# Nanobody mutations against an AsnC/Lrp ligand-binding domain protein

The target is a transcription regulator AsnC/Lrp ligand binding domain-containing protein from Chloroflexota.

Target sequence: MTKKAFVLINTAEGKAREVSDSIKQRNGVVSAHTVTGPYDVIAVVEAEDFTEMGNIVTAKIAHISGVDRWTVCAEHH

Starting nanobody sequence: EVQLVESGGGLVQTGDSLRLSCAASGSVLGNYVSAWFRQAPGKQRELVARVFSDGSTNYADFAKVRFTISRDTAKQTVYLQMSSLRPEDTAVYYCAVSGIFDEYWGQGTQVTVSS

Computed backbone of the complex, before any changes:
């Protein structure tokens, strides 16, 4: 019933911590982490369905200042 | 599938204005977010501006005053109005539309601003 996804985020230079802190506060976000490698922040998102998932990612997370791009990896069983 | 074609780039002088257009050749529906990115030689691609399906916008700090993103949903076209152009705005400008799991990019249009 609940869907889980890993949102891989690239941020503007120097914005990873600020973006991570802002993402943590959004409804549907389980956790957010600054990381090394090809991405800057990874967020774990849960939603009832893929419509709600889209709203969390493209409406809430994408509006945060400093979020440049996202890639969504839905959990698969 | 969506195909995006940018136009409106060119060579201009410092202080000039330029309007970039991005025409979508397929249906862009639902929660797609439209954006302009740019990439100068030897630099990473960076977000310039984003317009959401509800009409709200988000801008990079360097673009907030001088650039305006807009969208004409009837024409399925995204615009970037650039004013007070400077040499540091010289780049290839890319149009993109992004959903949850998919993303479409144009081929880019060159903007060159001479001093």
């Amino acid at each position: 019933m609940t869907k889980k996804a890993f949102v891989l985020i690239n941020t503007a230079e120097g914005k990873a911590r600020e973006v991570s802190d802002s993402i943590k506060q959004r409804n549907g976000v389980v956790s957010a982490h600054t990381v090394t490698g090809p991405y800057d922040v990874i967020a774990v998102v849960e939603a009832e369905d893929f419509t709600e998932m889209g709203n969390i990612v493209t409406a809430k997370i994408a509006h945060i200042s400093g979020v440049d791009r996202w890639t969504v990896c839905a959990e698969h069983h | 599938e969506v195909q995006l074609v940018e136009s409106g780039g060119g060579l201009v002088q410092t202080g000039d204005s330029l309007r970039l257009s991005c025409a979508a050749s397929g249906s862009v529906l639902g929660n797609y977010v439209s954006a302009w990115f740019r990439q100068a030689p030897g630099k990473q691609r960076e977000l310039v501006a984003r317009v959401f399906s509800d009409g709200s916008t988000n801008y990079a700090d360097f673009a907030k005053v001088r650039f305006t993103i807009s969208r004409d949903t009837a024409k399925q076209t995204v615009y970037l109005q650039m004013s007070s152009l400077r040499p540091e705005d010289t780049a290839v400008y890319y149009c993109a539309v992004s959903g949850i799991f998919d993303e479409y990019w144009g081929q880019g249009t060159q903007v060159t601003v001479s001093s």

Every structure and every verdict on binding here is computed, not measured at the bench. Residues are numbered sequentially along each chain.

## G99T

The starting design is the first incumbent. This step changes one CDR3 residue of the binder, G99, to threonine. The glycine makes a backbone H-bond to the target's W70. Claim: the G99T variant and the incumbent bind the target about equally. True or false?

Prediction: False; the variant binds far worse, and the incumbent stays. The model finds no trustworthy placement for T99, so its contacts cannot be read. Nothing in them explains the size of the drop.

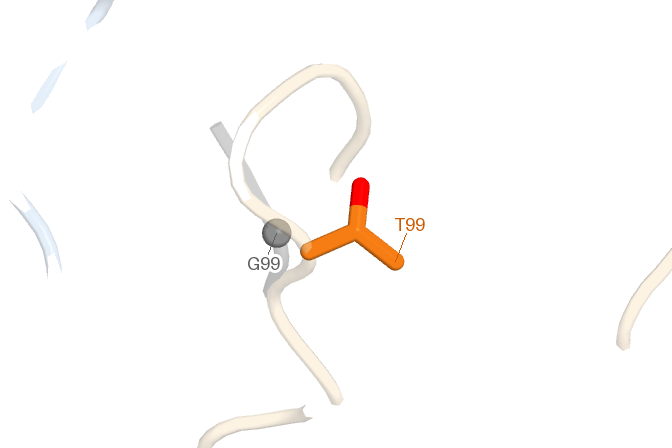
Close-up of G99T laid onto the earlier design's pose, with the old side chain gray and the new one orange; target residues are blue in these close-ups, but none is near enough to be drawn here. Only one of the repeated predictions is pictured each time, with dashes for its possible hydrogen bonds; the discussion ignores those that don't recur across predictions.

## V33T + R50Q + G99A

This step changes three binder residues of the starting design. V33 in CDR1 packs against the target's W70. R50 in CDR2 also packs there, and its side chain H-bonds to the backbone of V67 and D68. G99 again supplies its backbone H-bond to W70. Would you be able to tell me whether V33T + R50Q + G99A damages the interface between this binder and the target?

Prediction: Yes, binding likely suffers, and by a large margin; the incumbent stays. No dependable pose emerges. Glutamine lacks arginine's positive charge and is shorter, which may contribute, but the three mutations cannot be separated.

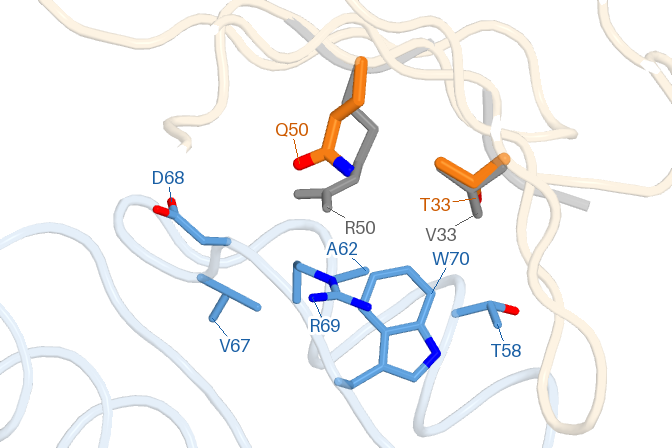
Close-up of R50Q and V33T laid onto the earlier design's pose, with target residues T58, A62, V67, D68, R69 and W70.

## I100V + F101L

Two neighbours in the binder's CDR3 change together. In the incumbent, I100 packs on the target's M53, G54 and V72, while F101 packs on F50, V72 and A74. Is I100V + F101L deleterious to binding of the target?

Prediction: Yes, strongly deleterious; the incumbent stays. The variant's pose is too uncertain to list contacts. Both new side chains are smaller, so a plausible inference is that they cover less of the target's hydrophobic surface. Which one matters more is unknown.

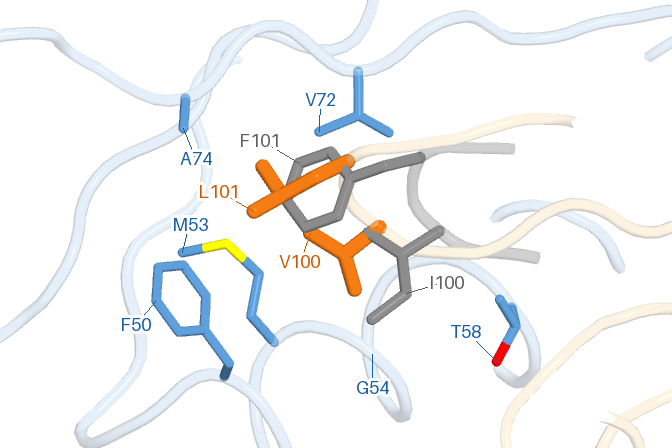
Close-up of I100V and F101L, with target residues F50, M53, G54, T58, V72 and A74.

## V33I + N58L + G99T

G99T returns, now with two partners. V33 packs on the target's W70, the side chain of N58 in CDR2 H-bonds to the backbone of H63, and G99 makes its backbone H-bond to W70. After V33I + N58L + G99T, does the binder bind the target more or less avidly?

Prediction: Far more avidly, it seems, and all three mutations are carried forward. I33 packs on T58 as well as W70, and T99 keeps the backbone H-bond. L58 gives up the asparagine's H-bond for only slight contact with A62, H63, I64 and S65. Elsewhere, the binder's F37 now packs on D68 and L47 gains a backbone H-bond to it, while F101 loses A74. The larger isoleucine may fill space better beside W70, but the trio shares the credit.

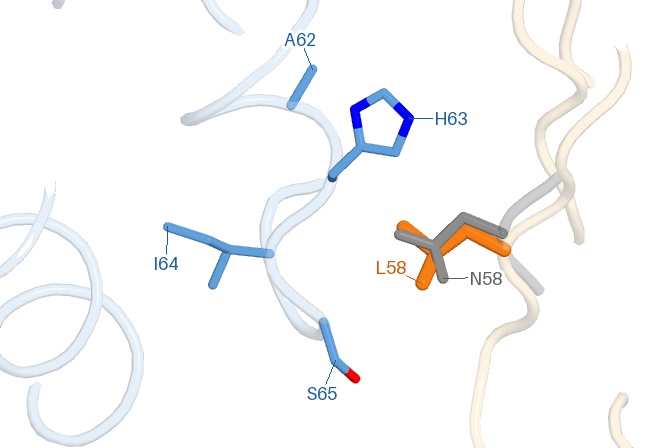
Close-up of N58L, with target residues A62, H63, I64 and S65.

## F52L

The incumbent now carries I33, L58 and T99. This step changes only F52, a CDR2 residue of the binder that packs on the target's A62 and H63. Assess whether F52L damages binding to the target.

Prediction: It does; binding suffers badly, and the incumbent stays. The model cannot place L52 with confidence. Leucine is smaller and has no aromatic ring, so it probably makes a poorer partner for A62 and H63.

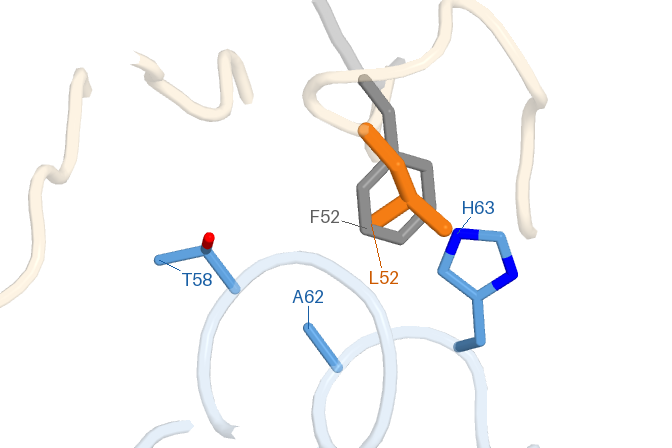
Close-up of F52L, with target residues T58, A62 and H63.

## F52Y + L58K

Here F52, which packs on the target's A62 and H63, becomes tyrosine, and L58, lightly touching A62 through S65, becomes lysine. Claim: the F52Y + L58K variant and the incumbent bind the target about equally. True or false?

Prediction: False; the variant binds far worse, so neither mutation is kept. No reliable pose is available. Tyrosine keeps the ring, but lysine puts a positive charge where leucine was hydrophobic, a possible cause that this pairing cannot isolate.

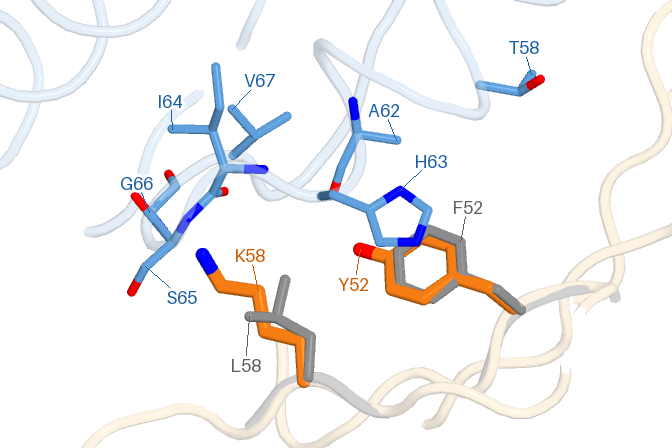
Close-up of F52Y and L58K laid onto the earlier design's pose, with target residues T58, A62, H63, I64, S65, G66 and V67.

## S53I

The binder's S53, in CDR2, has no lasting contact with the target. This step makes it isoleucine and changes nothing else. Would you be able to tell me whether S53I damages the interface between this binder and the target?

Prediction: No, it likely benefits binding, by a clear but not large margin, and I53 joins the incumbent. The new side chain finds no steady target contact either. The change appears elsewhere: the binder's I100 gains a backbone H-bond to W70. How position 53 brings that about is not evident from the contacts.

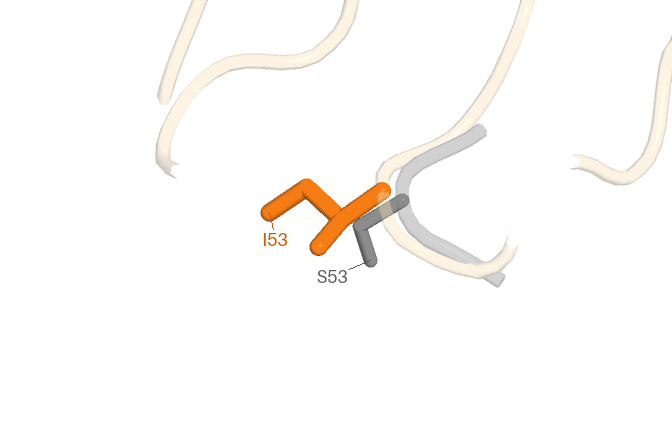
Close-up of S53I, with no target residue near enough to be drawn.

## R50S + L58W + I100P

Three binder positions change at once. The side chain of R50 H-bonds to the backbone of the target's V67 and D68 and packs on W70. L58 packs on S65. I100 packs on M53, G54, V57 and V72 and has its backbone H-bond to W70. Is R50S + L58W + I100P deleterious to binding of the target?

Prediction: Yes, severely deleterious; the incumbent stays. The interface cannot be modelled with confidence. Serine is short and uncharged, so it is unlikely to stand in for arginine, though the other two mutations may share the blame.

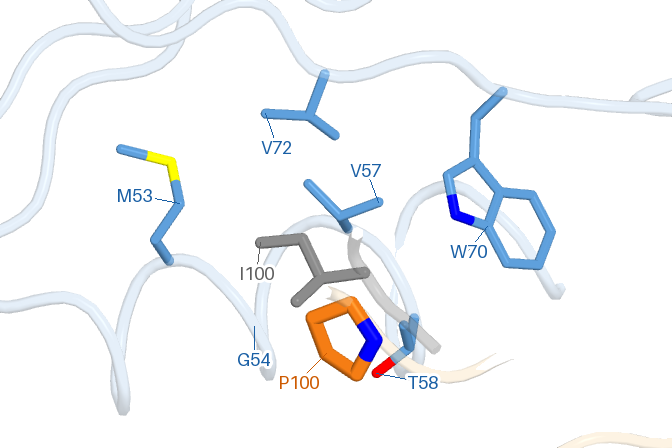
Close-up of I100P laid onto the earlier design's pose, with target residues M53, G54, V57, T58, W70 and V72.

## S98W

The binder's S98 is a small CDR3 residue packing on the target's W70. This step replaces it with tryptophan, the bulkiest side chain. After S98W, does the binder bind the target more or less avidly?

Prediction: Far less avidly, it seems, and the incumbent stays. W98 actually touches more, packing on R69 and W70 and H-bonding through its side chain to the backbone of W70. Yet the whole pose shifts: F37 loses R69, and L47 loses its packing and backbone H-bond on D68, while I53 picks up T58. The added bulk probably displaces the binder, costing more than the local contacts return.

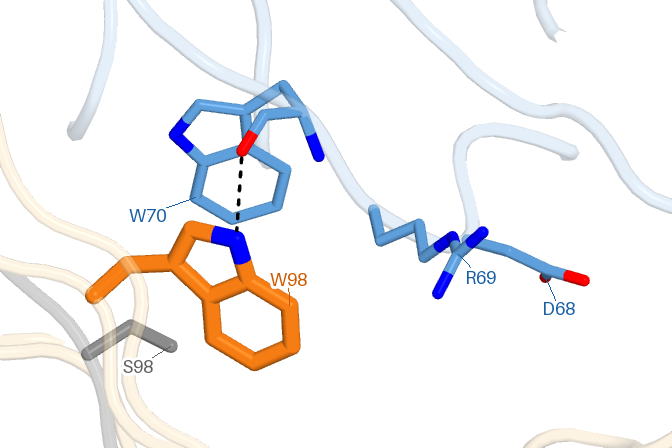
Close-up of S98W, with target residues D68, R69 and W70.

## S98Y + T99I + F101Q

Three CDR3 residues change. In the incumbent, S98 packs on the target's W70, T99 makes a backbone H-bond to W70, and F101 packs on V72. Assess whether S98Y + T99I + F101Q damages binding to the target.

Prediction: It does; binding suffers heavily, and the incumbent stays. The variant has no dependable pose. Glutamine is polar and lacks phenylalanine's ring, so it likely suits V72 poorly, but the step does not show how much each mutation costs.

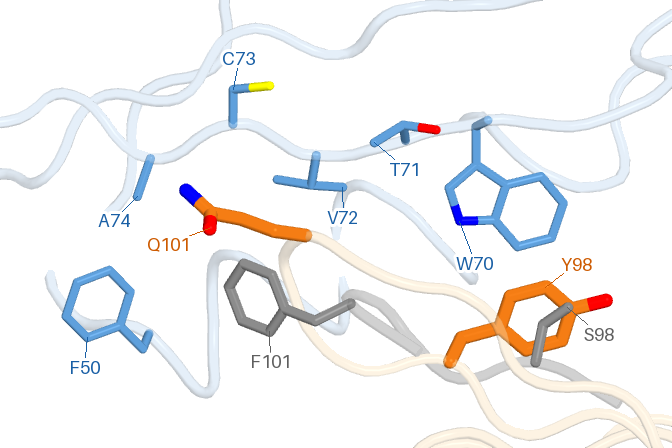
Close-up of F101Q and S98Y, with target residues F50, W70, T71, V72, C73 and A74.

## G30S + I100L

G30, in the binder's CDR1, has no steady contact with the target. I100 packs on M53, G54, V57 and V72 and makes a backbone H-bond to W70. Claim: the G30S + I100L variant and the incumbent bind the target about equally. True or false?

Prediction: False; the variant binds better, a clear gain short of a large one, and both mutations are kept. L100 reproduces every contact of I100, and S30 still reaches nothing steadily. R50 even loses its H-bond to the backbone of V67. The contacts therefore leave the gain unexplained, and the pair is not separated.

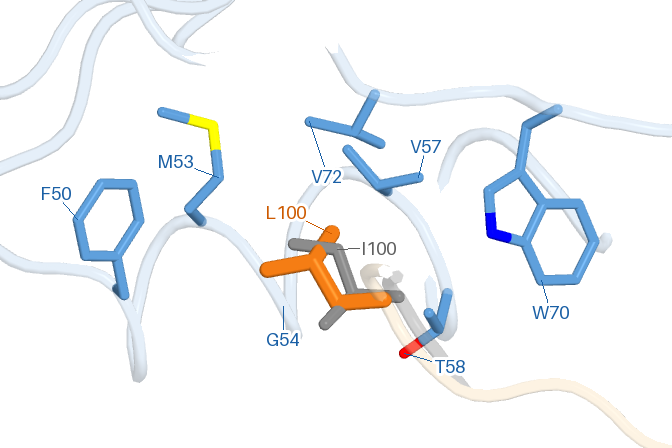
Close-up of I100L, with target residues F50, M53, G54, V57, T58, W70 and V72.

## R50L

In the incumbent, the side chain of the binder's R50 H-bonds to the backbone of the target's D68 and packs on W70. This step swaps it for leucine, alone. Would you be able to tell me whether R50L damages the interface between this binder and the target?

Prediction: Yes, binding likely suffers greatly, and the incumbent stays. No firm pose is found for L50. Leucine's side chain cannot H-bond, so losing the link to D68 is a likely part of the cost.

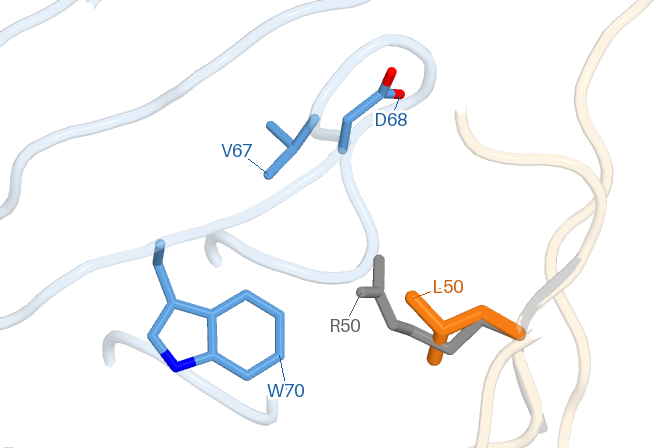
Close-up of R50L laid onto the earlier design's pose, with target residues V67, D68 and W70.

## I33Q + L58F

The binder's I33 packs on the target's T58 and W70, and L58 packs on H63. Both change here. Is I33Q + L58F deleterious to binding of the target?

Prediction: Yes, highly deleterious; the incumbent stays. The variant cannot be placed with confidence. Glutamine sets a polar group where a hydrophobic side chain met W70, a plausible cause, though L58F may contribute too.

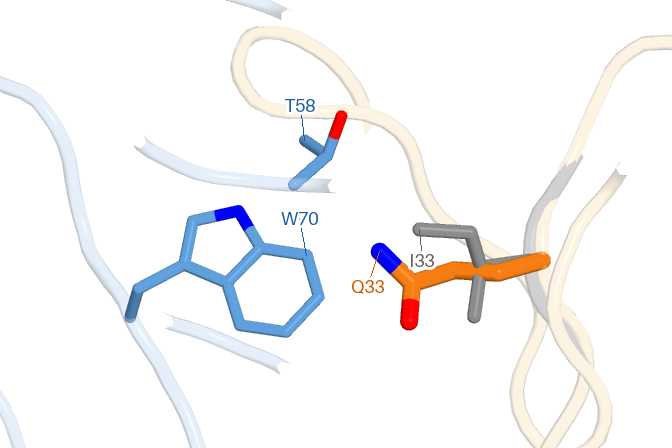
Close-up of I33Q laid onto the earlier design's pose, with target residues T58 and W70.

## L58H + S98A + T99N

The binder's L58 packs on the target's H63, S98 packs on W70, and T99 makes a backbone H-bond to W70. After L58H + S98A + T99N, does the binder bind the target more or less avidly?

Prediction: Much less avidly, it seems, and the incumbent stays. Again the pose is unreliable. Trading hydrophobic leucine for polar histidine may weaken the packing on H63, but no single mutation can be singled out.

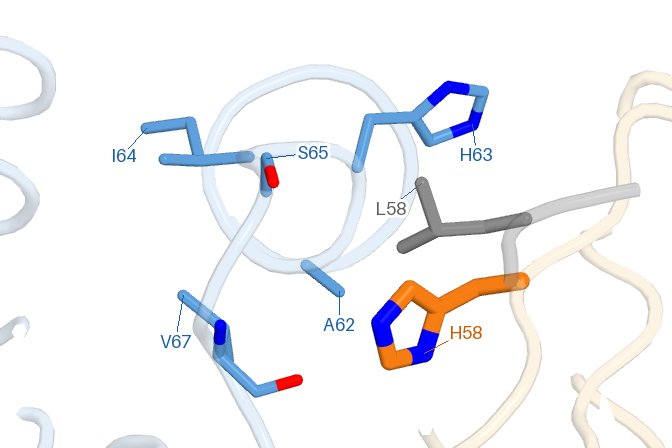
Close-up of L58H, with target residues A62, H63, I64, S65 and V67.

## I33V + L100I

This step restores two residues carried by earlier designs. In the incumbent, I33 packs on the target's T58 and W70, while L100 packs on M53, G54, V57 and V72 with a backbone H-bond to W70. Assess whether I33V + L100I damages binding to the target.

Prediction: It does; binding suffers by a wide margin, and the incumbent stays. This pose can be read. V33 makes only faint contact with T58 and loses W70, while I100 drops both V57 and the backbone H-bond. Valine's smaller side chain may account for the loss at position 33; the pair's effects remain unseparated.

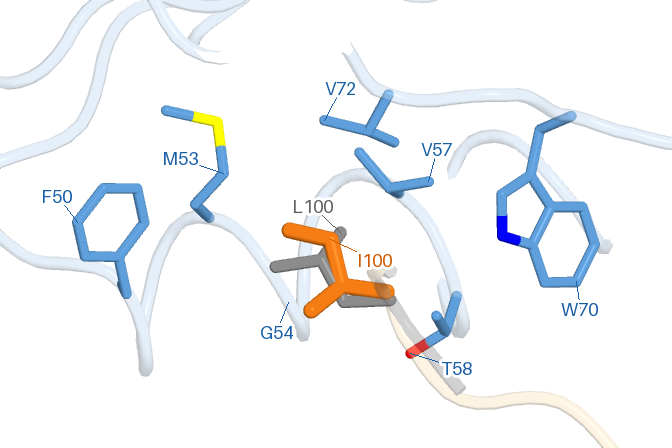
Close-up of L100I, with target residues F50, M53, G54, V57, T58, W70 and V72.

## R50A

R50 changes alone once more, this time to alanine. The arginine's side chain H-bonds to the backbone of the target's D68 and packs on W70. Claim: the R50A variant and the incumbent bind the target about equally. True or false?

Prediction: False; the variant binds far worse, and the incumbent stays. The model settles on no credible pose. Alanine is too small to replace either the H-bond or the packing, which probably explains much of the loss.

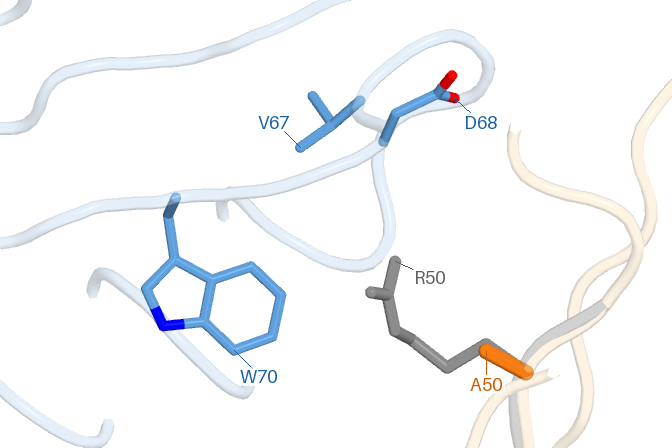
Close-up of R50A laid onto the earlier design's pose, with target residues V67, D68 and W70.

## Which design ends as the overall best?

Prediction: The incumbent left standing, which carries G30S + V33I + S53I + N58L + G99T + I100L. It is predicted to bind far better than the starting design.

Final nanobody sequence: EVQLVESGGGLVQTGDSLRLSCAASGSVLSNYISAWFRQAPGKQRELVARVFIDGSTLYADFAKVRFTISRDTAKQTVYLQMSSLRPEDTAVYYCAVSTLFDEYWGQGTQVTVSS

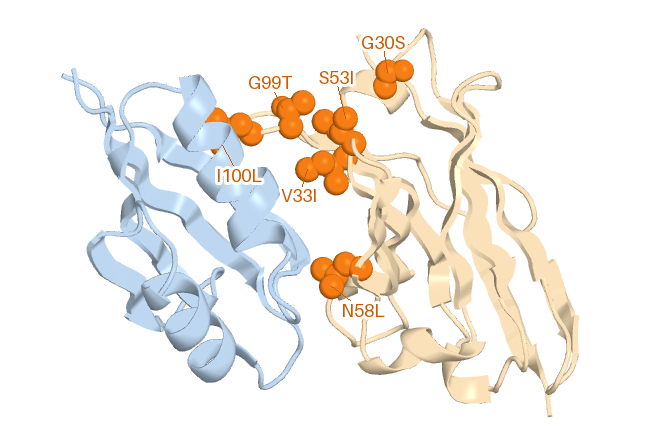
The whole final complex, with the target pale blue, the binder pale orange, and the side chains that differ from the start shown as orange spheres.

## What does this target want from a binder?

Prediction: Above all, an arginine at binder position 50, beside the target's D68 and W70. Leucine and alanine each fail there alone, and glutamine and serine fail in company. The predictions favor a side chain with both length and H-bonding ability.

Around it, they favor hydrophobic side chains. Phenylalanine at 52 suits A62 and H63; leucine fails alone, and tyrosine fails alongside L58K. Isoleucine at 33 suits T58 and W70, while threonine, glutamine and valine appear only in losing combinations. Leucine at 58 arrives in a winning trio, and lysine, tryptophan, phenylalanine and histidine all lose there in company.

In CDR3, the predictions favor leucine at 100 and phenylalanine at 101, against the hydrophobic patch that includes M53 and V72, though no step tests either position alone. Serine at 98 is best kept: tryptophan fails alone, and tyrosine and alanine fail in company. Threonine at 99 depends on context, losing alone in the starting design but winning with V33I + N58L.

Direct contact is not everything, since S53I helps without touching the target steadily. Other modelled contacts, such as the salt bridges from E103 to the target's R69 and from D61 to its K15, are never tested, so they are reasonable to keep but unproven. What to avoid is shortening R50, crowding position 98, or placing polar or charged groups where the binder's hydrophobic side chains meet the target.